The target is a helix-turn-helix protein with this sequence: MPRNSASPLPPEVAARLEMLGARIRDARLRRKFRQVDLATRTKLSRSTIEAIERGSPDTAIGAYARALWVMGLDREIDLIADTALDAEGAALEYQPGERRVRVRKGLDNDF

The starting antibody Fv, with its heavy chain (HC) and light chain (LC) each numbered sequentially: VH: QVQLQQSGADLVRPGASVKLSCTASGFDLQFRPMHWVKQRPEQGLEWIGRIHRFAGDIKYAPKFQDKATLTADTSSNTAYLQLSSLTSEDTAVYYCGRDKDLDSWGQGTTLTVSS VL: DIVMTQSQKLMSTSVGDRVSITCKASQIVKRRVAWYQQKPGQSPKPLIYLLSPRDTGVPDRFTGSGSGTDFTLTINNVQSDDLADYFCLQFYNGIHTFGAGTKLELK

The predicted pose of the binder on its target:
């Protein structure tokens, strides 16, 4: 299945994925997992674990989720695009054009 | 499905020790932290500590450092809470829970310490 | 140690009401807040984790919110099945602290 290699990522998005990969590697190292331990538990190849830890955009999001799941970090995915954190998107959905009030207290960032 | 099955109710004498168990199914316990929580009648929940068997990470709440010992057996997929030098204040229900956000709980083990 | 304070020990309500249960942390805990429901004779049941997401099977009338040190569990359209004790938890910095609990009962 092609990964649509003719549509490269914007550099800032690629950088965010590289940082995600680095954070996954750090989480693995804190738990003293070798890459092979994570590969075995995820049913992924070690080379796929290496790609995840580099932040490869060609690696399926499901593979990232499996790595997080083995480490008990998969539920943090639920913060991505969360309604409480996306007050601008929530305002557009629930507030017609005539409601021009302050964004609700859903923009609290405690990362 | 993830399930935590705890050992049955126990009645013990003051001064004794007891070892409570929590057997996991649906995941490999050694690769996830297991937590223990104490609840006395009409009281809140008290965190006892956690164990991550593979990482060798064991941490106790300060008030339980001299009372509790956490271990795990990978072959039986079972975590243990040992309580020593039992007193009437140790009479409680003890729960195990998985991961930092306690996303799964055992059914609880009632411990009664009685002379 | 981080103290979690639930100032209301008992709240009386009626079916259909909106109830807000509060929990205050003694310091910032960076969204590492969870809420649990406990009925008599049962183990705690997860409701909310990481401040706002609902656990599997939790009705959307349960809402977790808050910021800084002030956190709220809101139950809209209270049902008789919601009568229980409610506990908050902080799990920041690897030490867990529970609130003392809030009992919700019918008038």
């Amino acid at each position: 299945m092609p990964r649509n290699s003719a549509s490269p990522l914007p550099p800032e998005v690629a950088a965010r994925l590289e940082m995600l990969g680095a954070r996954i590697r750090d989480a693995r190292l804190r738990r003293k997992f070798r890459q092979v331990d994570l590969a075995t538990r995820t049913k992924l190849s070690r080379s796929t674990i290496e790609a995840i830890e580099r932040g490869s955009p060609d690696t399926a999001i499901g593979a990232y989720a499996r790595a997080l799941w083995v480490m008990g970090l998969d539920r943090e995915i639920d913060l991505i695009a969360d309604t409480a954190l996306d007050a601008e998107g929530a305002a557009l959905e629930y507030q017609p054009g005539e409601r021009r009030v302050r964004v609700r207290k859903g923009l609290d960032n405690d990362f | 499905q993830v399930q935590l099955q705890q050992s049955g109710a126990d009645l013990v004498r003051p001064g004794a020790s007891v070892k409570l168990s929590c057997t996991a199914s649906g995941f490999d316990l050694q690769f996830r932290p297991m937590h223990w929580v104490k609840q006395r009648p009409e009281q809140g929940l008290e965190w006892i500590g956690r164990i991550h068997r593979f990482a060798g990470d064991i941490k106790y709440a300060p008030k339980f450092q001299d009372k509790a010992t956490l271990t795990a057996d990978t072959s039986s997929n079972t975590a243990y809470l040992q309580l020593s030098s039992l007193t009437s204040e140790d009479t409680a229900v003890y729960y195990c829970g998985r991961d930092k956000d306690l996303d799964s709980w055992g059914q609880g083990t009632t411990l009664t310490v009685s002379s | 140690d981080i103290v979690m304070t639930q100032s209301q020990k008992l709240m009386s309500t009626s079916v259909g009401d909106r109830v807000s249960i509060t929990c205050k942390a003694s310091q910032i805990v960076k969204r590492r807040v969870a809420w649990y429901q406990q009925k008599p004779g049962q183990s705690p049941k997860p409701l909310i984790y990481l401040l706002s997401p609902r656990d599997t099977g939790v009705p959307d009338r349960f809402t977790g919110s808050g910021s800084g040190t002030d956190f709220t569990l809101t139950i809209n359209n209270v049902q008789s099945d919601d009568l229980a004790d409610y506990f908050c938890l902080q799990f920041y910095n690897g030490i867990h602290t529970f609130g003392a609990g809030t009992k919700l009962e019918l008038k």

All structures and outcomes here are computed predictions, not measurements.

The first variant, HC D101E with LC Y49Q, scores far below the starting design, our initial baseline. HC D101 in CDR-H3 forms a salt bridge with target R75, while the framework residue LC Y49 lies against target R75 and D78 and hydrogen bonds to D78. Glutamate keeps the charge, but glutamine gives up the aromatic ring. The variant cannot be placed reliably on the target, so its contacts are unknown.

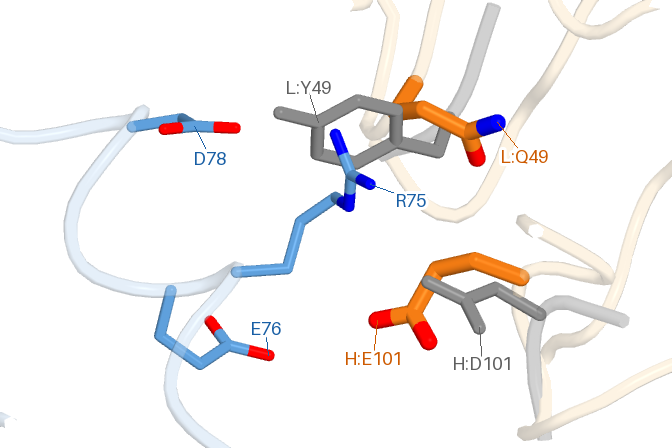
HC D101E and LC Y49Q near target R75, E76 and D78, with old side chains gray, new ones orange and target residues blue. Throughout, dashed lines are the polar contacts of just the one model drawn; the discussion ignores those that don't recur across predictions.

LC Y49P/D55F also comes out far behind in the prediction, with no dependable binding mode. Proline lacks the tyrosine's ring face and hydroxyl, and phenylalanine cannot replace the salt bridge from LC D55 in CDR-L2 to target R75. Either loss could be responsible.

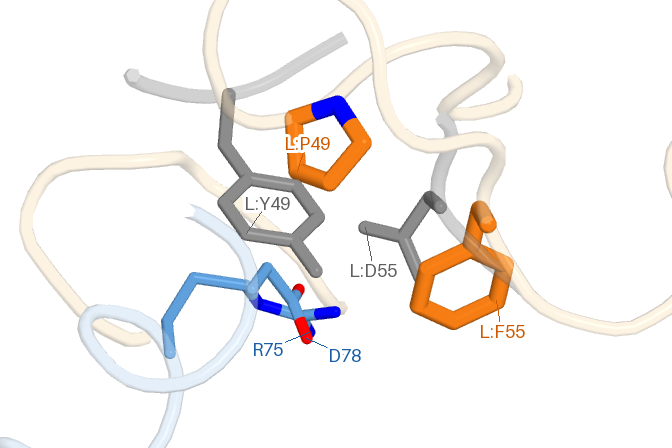
LC Y49P and D55F beside target R75 and D78.

LC R31N/L50V scores below the baseline. LC R31 in CDR-L1 rests on target L85, and LC L50 in CDR-L2 on target E76 and L79. Both replacements are shorter and may fall short of those surfaces, though the modelled complex is too uncertain to tell.

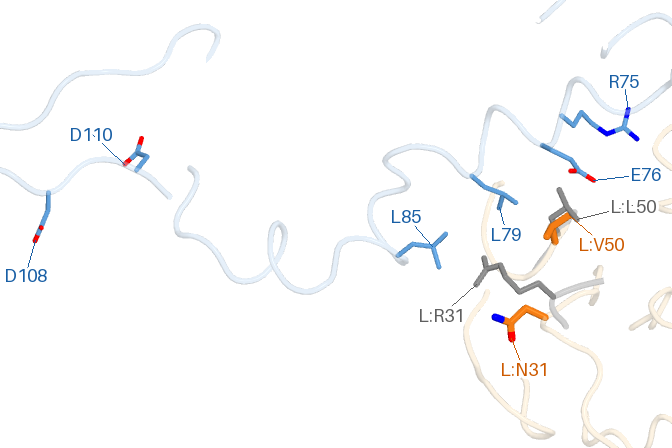
LC R31N and L50V with target residues including E76, L79 and L85.

HC R32Y/D101L lands far below the baseline and has no clear placement. HC R32 in CDR-H1 hydrogen bonds to the backbone of target W69 and touches G72, a geometry tyrosine may be unable to copy. The leucine, meanwhile, cannot form a salt bridge with target R75.

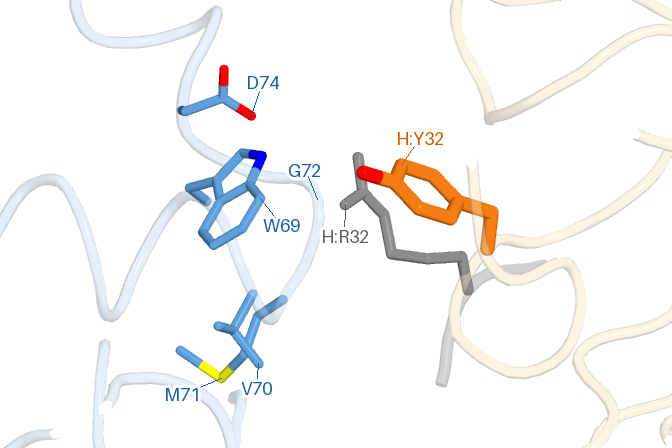
HC R32Y near target W69, G72 and D74.

HC F31M/D101V with LC L50Y scores about level with the baseline, which stays in place. The antibody shifts on the target. In CDR-H1, HC M31 keeps the phenylalanine's contacts with target F33 and R41 and adds V70. LC Y50 still meets target E76 and L79 and now hydrogen bonds to E76, while HC V101 only grazes target R75.

Elsewhere, HC R32 gains a salt bridge to target D74, HC F54 reaches target D37, and LC S52 hydrogen bonds to target D82. The HC D101 salt bridge thus seems dispensable when other contacts compensate.

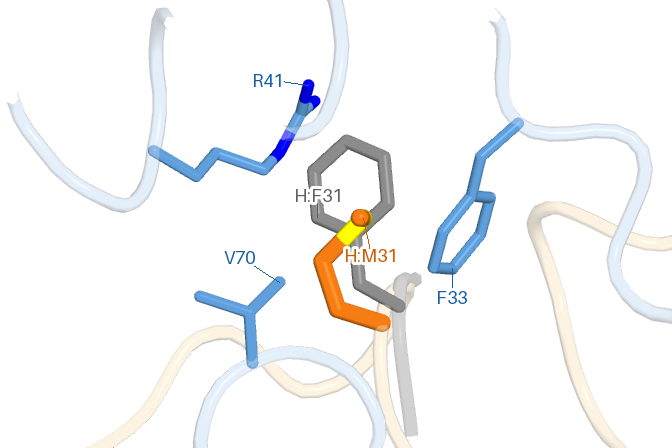
HC F31M with target F33, R41 and V70.

HC D103T with LC D55E comes out ahead in the prediction and becomes the baseline. In CDR-H3, HC T103 stays against target R75 but gives up the aspartate's salt bridge, while the longer LC E55 keeps its own. LC R32 in CDR-L1 gains a salt bridge with target E76, and LC P53 loses touch with target L79. Perhaps R75 was crowded with more acidic partners than it needed, but the two mutations cannot be judged separately.

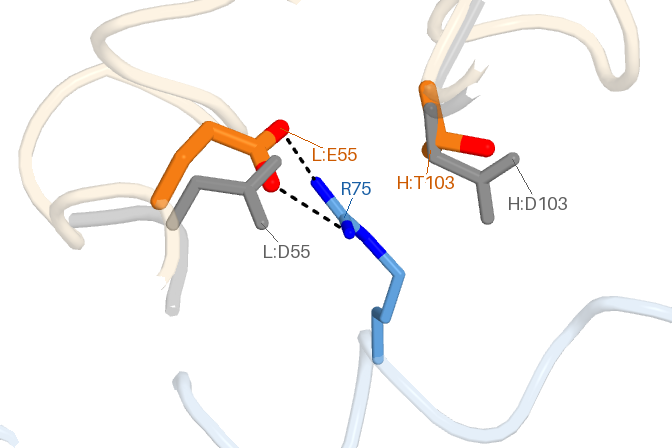
HC D103T and LC D55E around target R75.

HC F54S with LC L50R scores far below this new baseline, and its position on the target is unresolved. Serine removes the CDR-H2 ring that leans on target F33. Arginine puts a charge where leucine met target E76 and L79, which might suit the glutamate but hardly the hydrophobic L79.

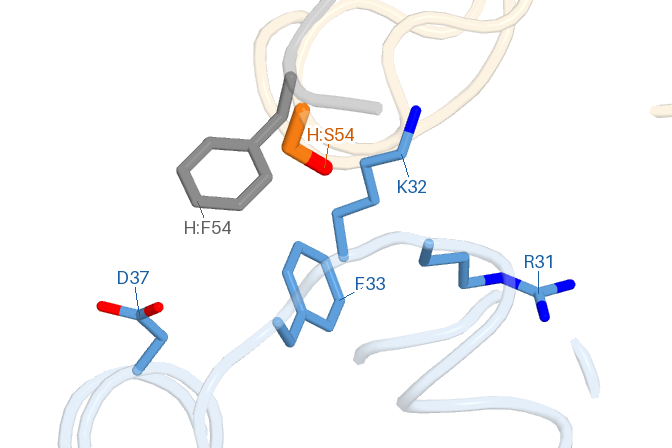
HC F54S, laid onto the earlier design's pose, near target K32, F33 and D37.

HC F54L with LC R31K/R32S falls behind in the prediction. HC L54 still meets target F33, and LC K31 touches target L79 as well as L85, but LC S32 loses the salt bridge to target E76. A new salt bridge from HC D28 to target R41 and renewed contact between LC P53 and target L79 do not make up the difference. The lost charge pair is a plausible cause, as is the missing aromatic ring.

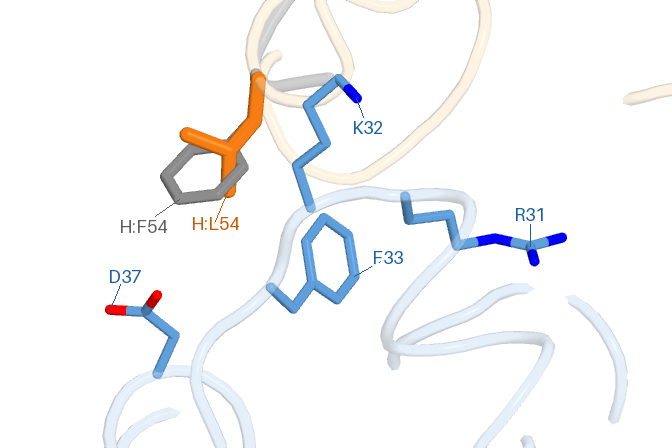
HC F54L beside target R31, K32, F33 and D37.

HC R32K with LC Y49N scores far below the baseline, without a trustworthy model of the complex. Lysine stays positive but lacks the guanidinium group that arginine can offer the backbone of target W69. Asparagine is probably too short to stand in for tyrosine at target R75 and D78.

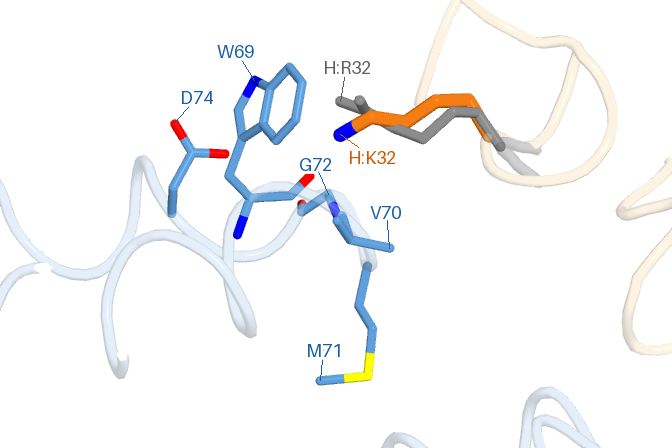
HC R32K, laid onto the earlier design's pose, near target W69 and G72.

HC A55P/K100R with LC S52L ends up far behind in the prediction, again with no settled binding mode. HC A55 sits against target R31, HC K100 forms a salt bridge with target E76, and LC S52 brushes target D82 and A84. Proline could distort CDR-H2, or the bulkier arginine and leucine could fit poorly in CDR-H3 and CDR-L2.

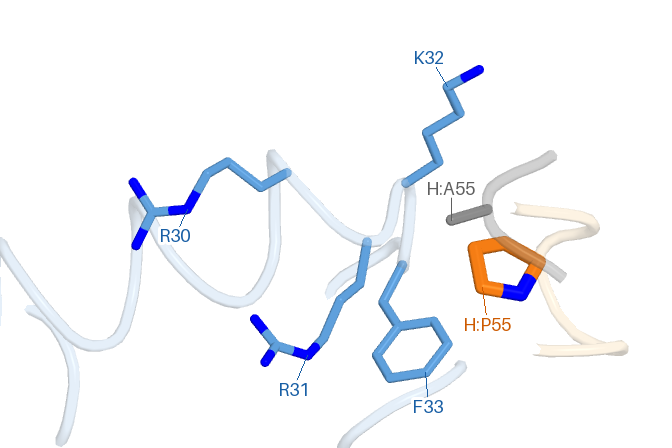
HC A55P next to target R30, R31, K32 and F33.

HC D28T/F31P scores far below the baseline. In CDR-H1, HC T28 loses the aspartate's faint contact with target R41, and HC P31 still touches R41 but no longer reaches target F33. The antibody shifts, separating HC A55 from target R31 and HC K100 from target E76. A short, rigid proline may be a poor anchor for this loop.

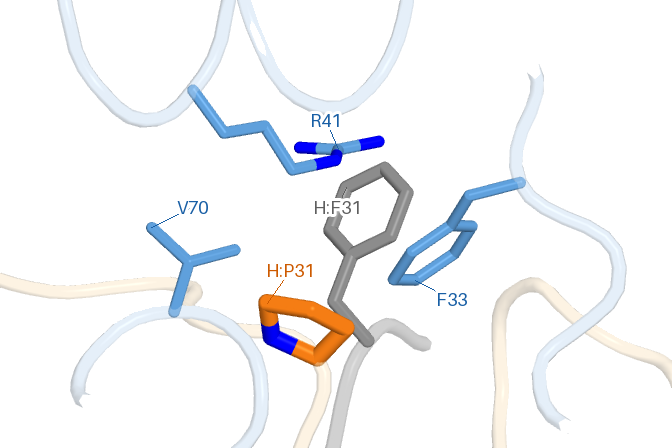
HC F31P with target F33, R41 and V70.

HC P33F with LC P53F scores above the baseline and is carried forward. In CDR-L2, LC P53 only skimmed target D78, whereas the phenylalanine spreads across D78, L79 and D82. HC F33 in CDR-H1 just reaches target R31, where proline made no lasting contact. LC R31 picks up target L79 as LC L50 lets go of it, and LC Y49 lies less closely on target D78 but keeps its hydrogen bond. The broader coverage by LC F53 is a likely contributor, although neither mutation is tested alone.

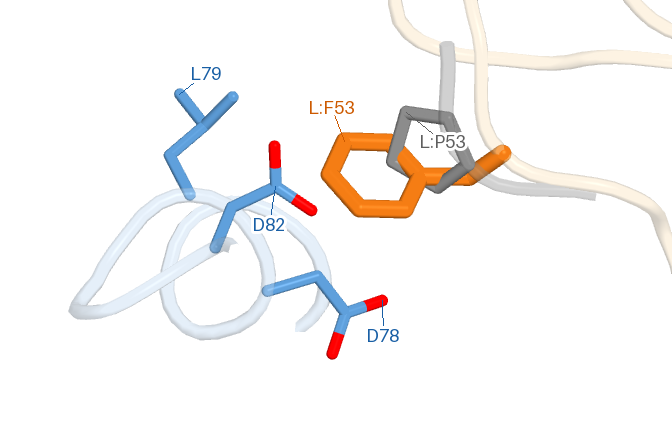
LC P53F against target D78, L79 and D82.

HC D99T with LC Y49V comes out far behind in the prediction and cannot be positioned with confidence. HC D99 in CDR-H3 has only a glancing contact with target G72, though it could help shape its loop. Valine can supply neither the tyrosine's flat face to target R75 nor its hydrogen bond to D78.

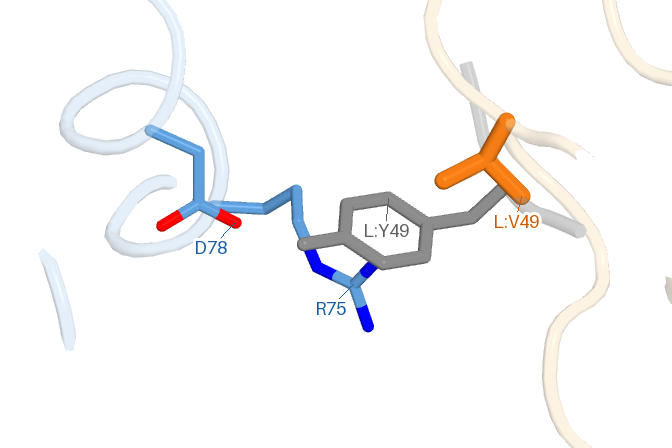
LC Y49V beside target R75 and D78.

HC D28E/F31I/H52Y comes out ahead in the prediction and takes over as the baseline. HC E28 keeps the salt bridge that the aspartate by now makes with target R41, and HC I31 holds target F33 and R41, so an aromatic ring seems unnecessary there. In CDR-H2, HC Y52 retains the histidine's contact with target R31 but not F33, and HC R32 moves off target G72. These contacts do not explain the gain.

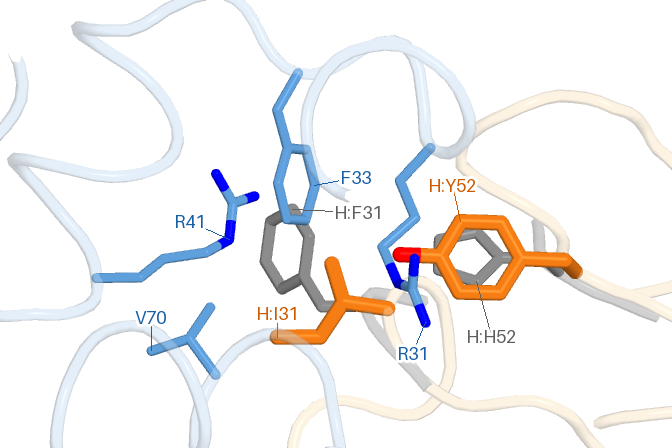
HC F31I and H52Y with target R31, F33, R41 and V70.

HC E28S/R32W/Y52W scores far below the baseline and yields no credible arrangement on the target. Serine cannot form the salt bridge to target R41, and the tryptophans bring bulky rings to the sites facing the target's W69 backbone and R31. Any of the three could be at fault.

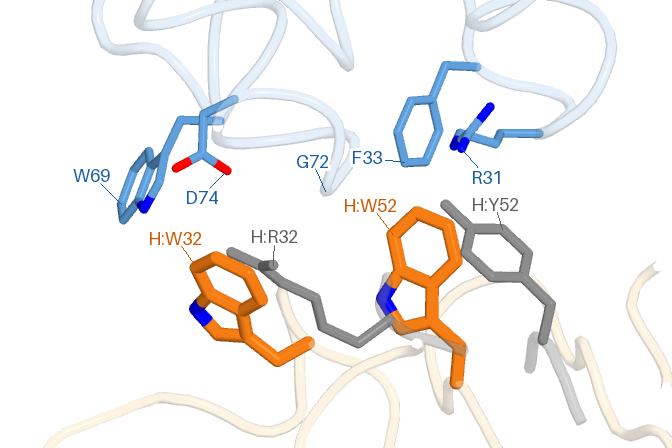
HC R32W and Y52W near target R31, F33, W69 and G72.

The best design carries HC D28E/F31I/P33F/H52Y/D103T and LC P53F/D55E. It scores far above the start, and its interface is predicted with confidence.

Its sequence is: VH: QVQLQQSGADLVRPGASVKLSCTASGFELQIRFMHWVKQRPEQGLEWIGRIYRFAGDIKYAPKFQDKATLTADTSSNTAYLQLSSLTSEDTAVYYCGRDKDLTSWGQGTTLTVSS VL: DIVMTQSQKLMSTSVGDRVSITCKASQIVKRRVAWYQQKPGQSPKPLIYLLSFRETGVPDRFTGSGSGTDFTLTINNVQSDDLADYFCLQFYNGIHTFGAGTKLELK

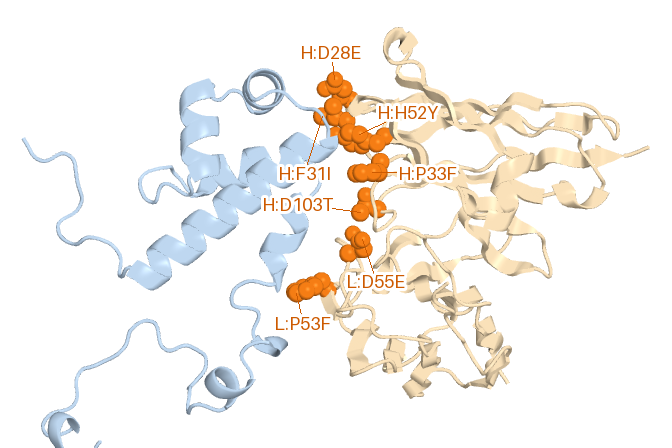
The final complex, with the target pale blue, the antibody pale orange and side chains that differ from the start as orange spheres.

The predictions favor a binder that complements the charges at target R75 and E76: acidic side chains at HC 101 and LC 55 and a neutral threonine at HC 103 for R75, and basic ones at HC 100 and LC 32 for E76. Alongside, they favor tyrosine at LC 49 for target R75 and D78, and a broad hydrophobic ring at LC 53 over target D78, L79 and D82.

On the other patch, the preferred design has an acid at HC 28 for target R41, a sizeable hydrophobic residue at HC 31 for target F33 and R41, and aromatics at HC 52 and 54 against target R31 to F33. Arginine at HC 32 holds the target's W69 backbone.

The main changes to avoid are replacing LC Y49 or HC R32, as every variant that does so scores far lower. Shrinking HC F54, removing the charge of LC R32 and putting proline at HC 31 or 55 also accompany predicted losses. Each comes with other mutations, so these are patterns across variants rather than isolated effects.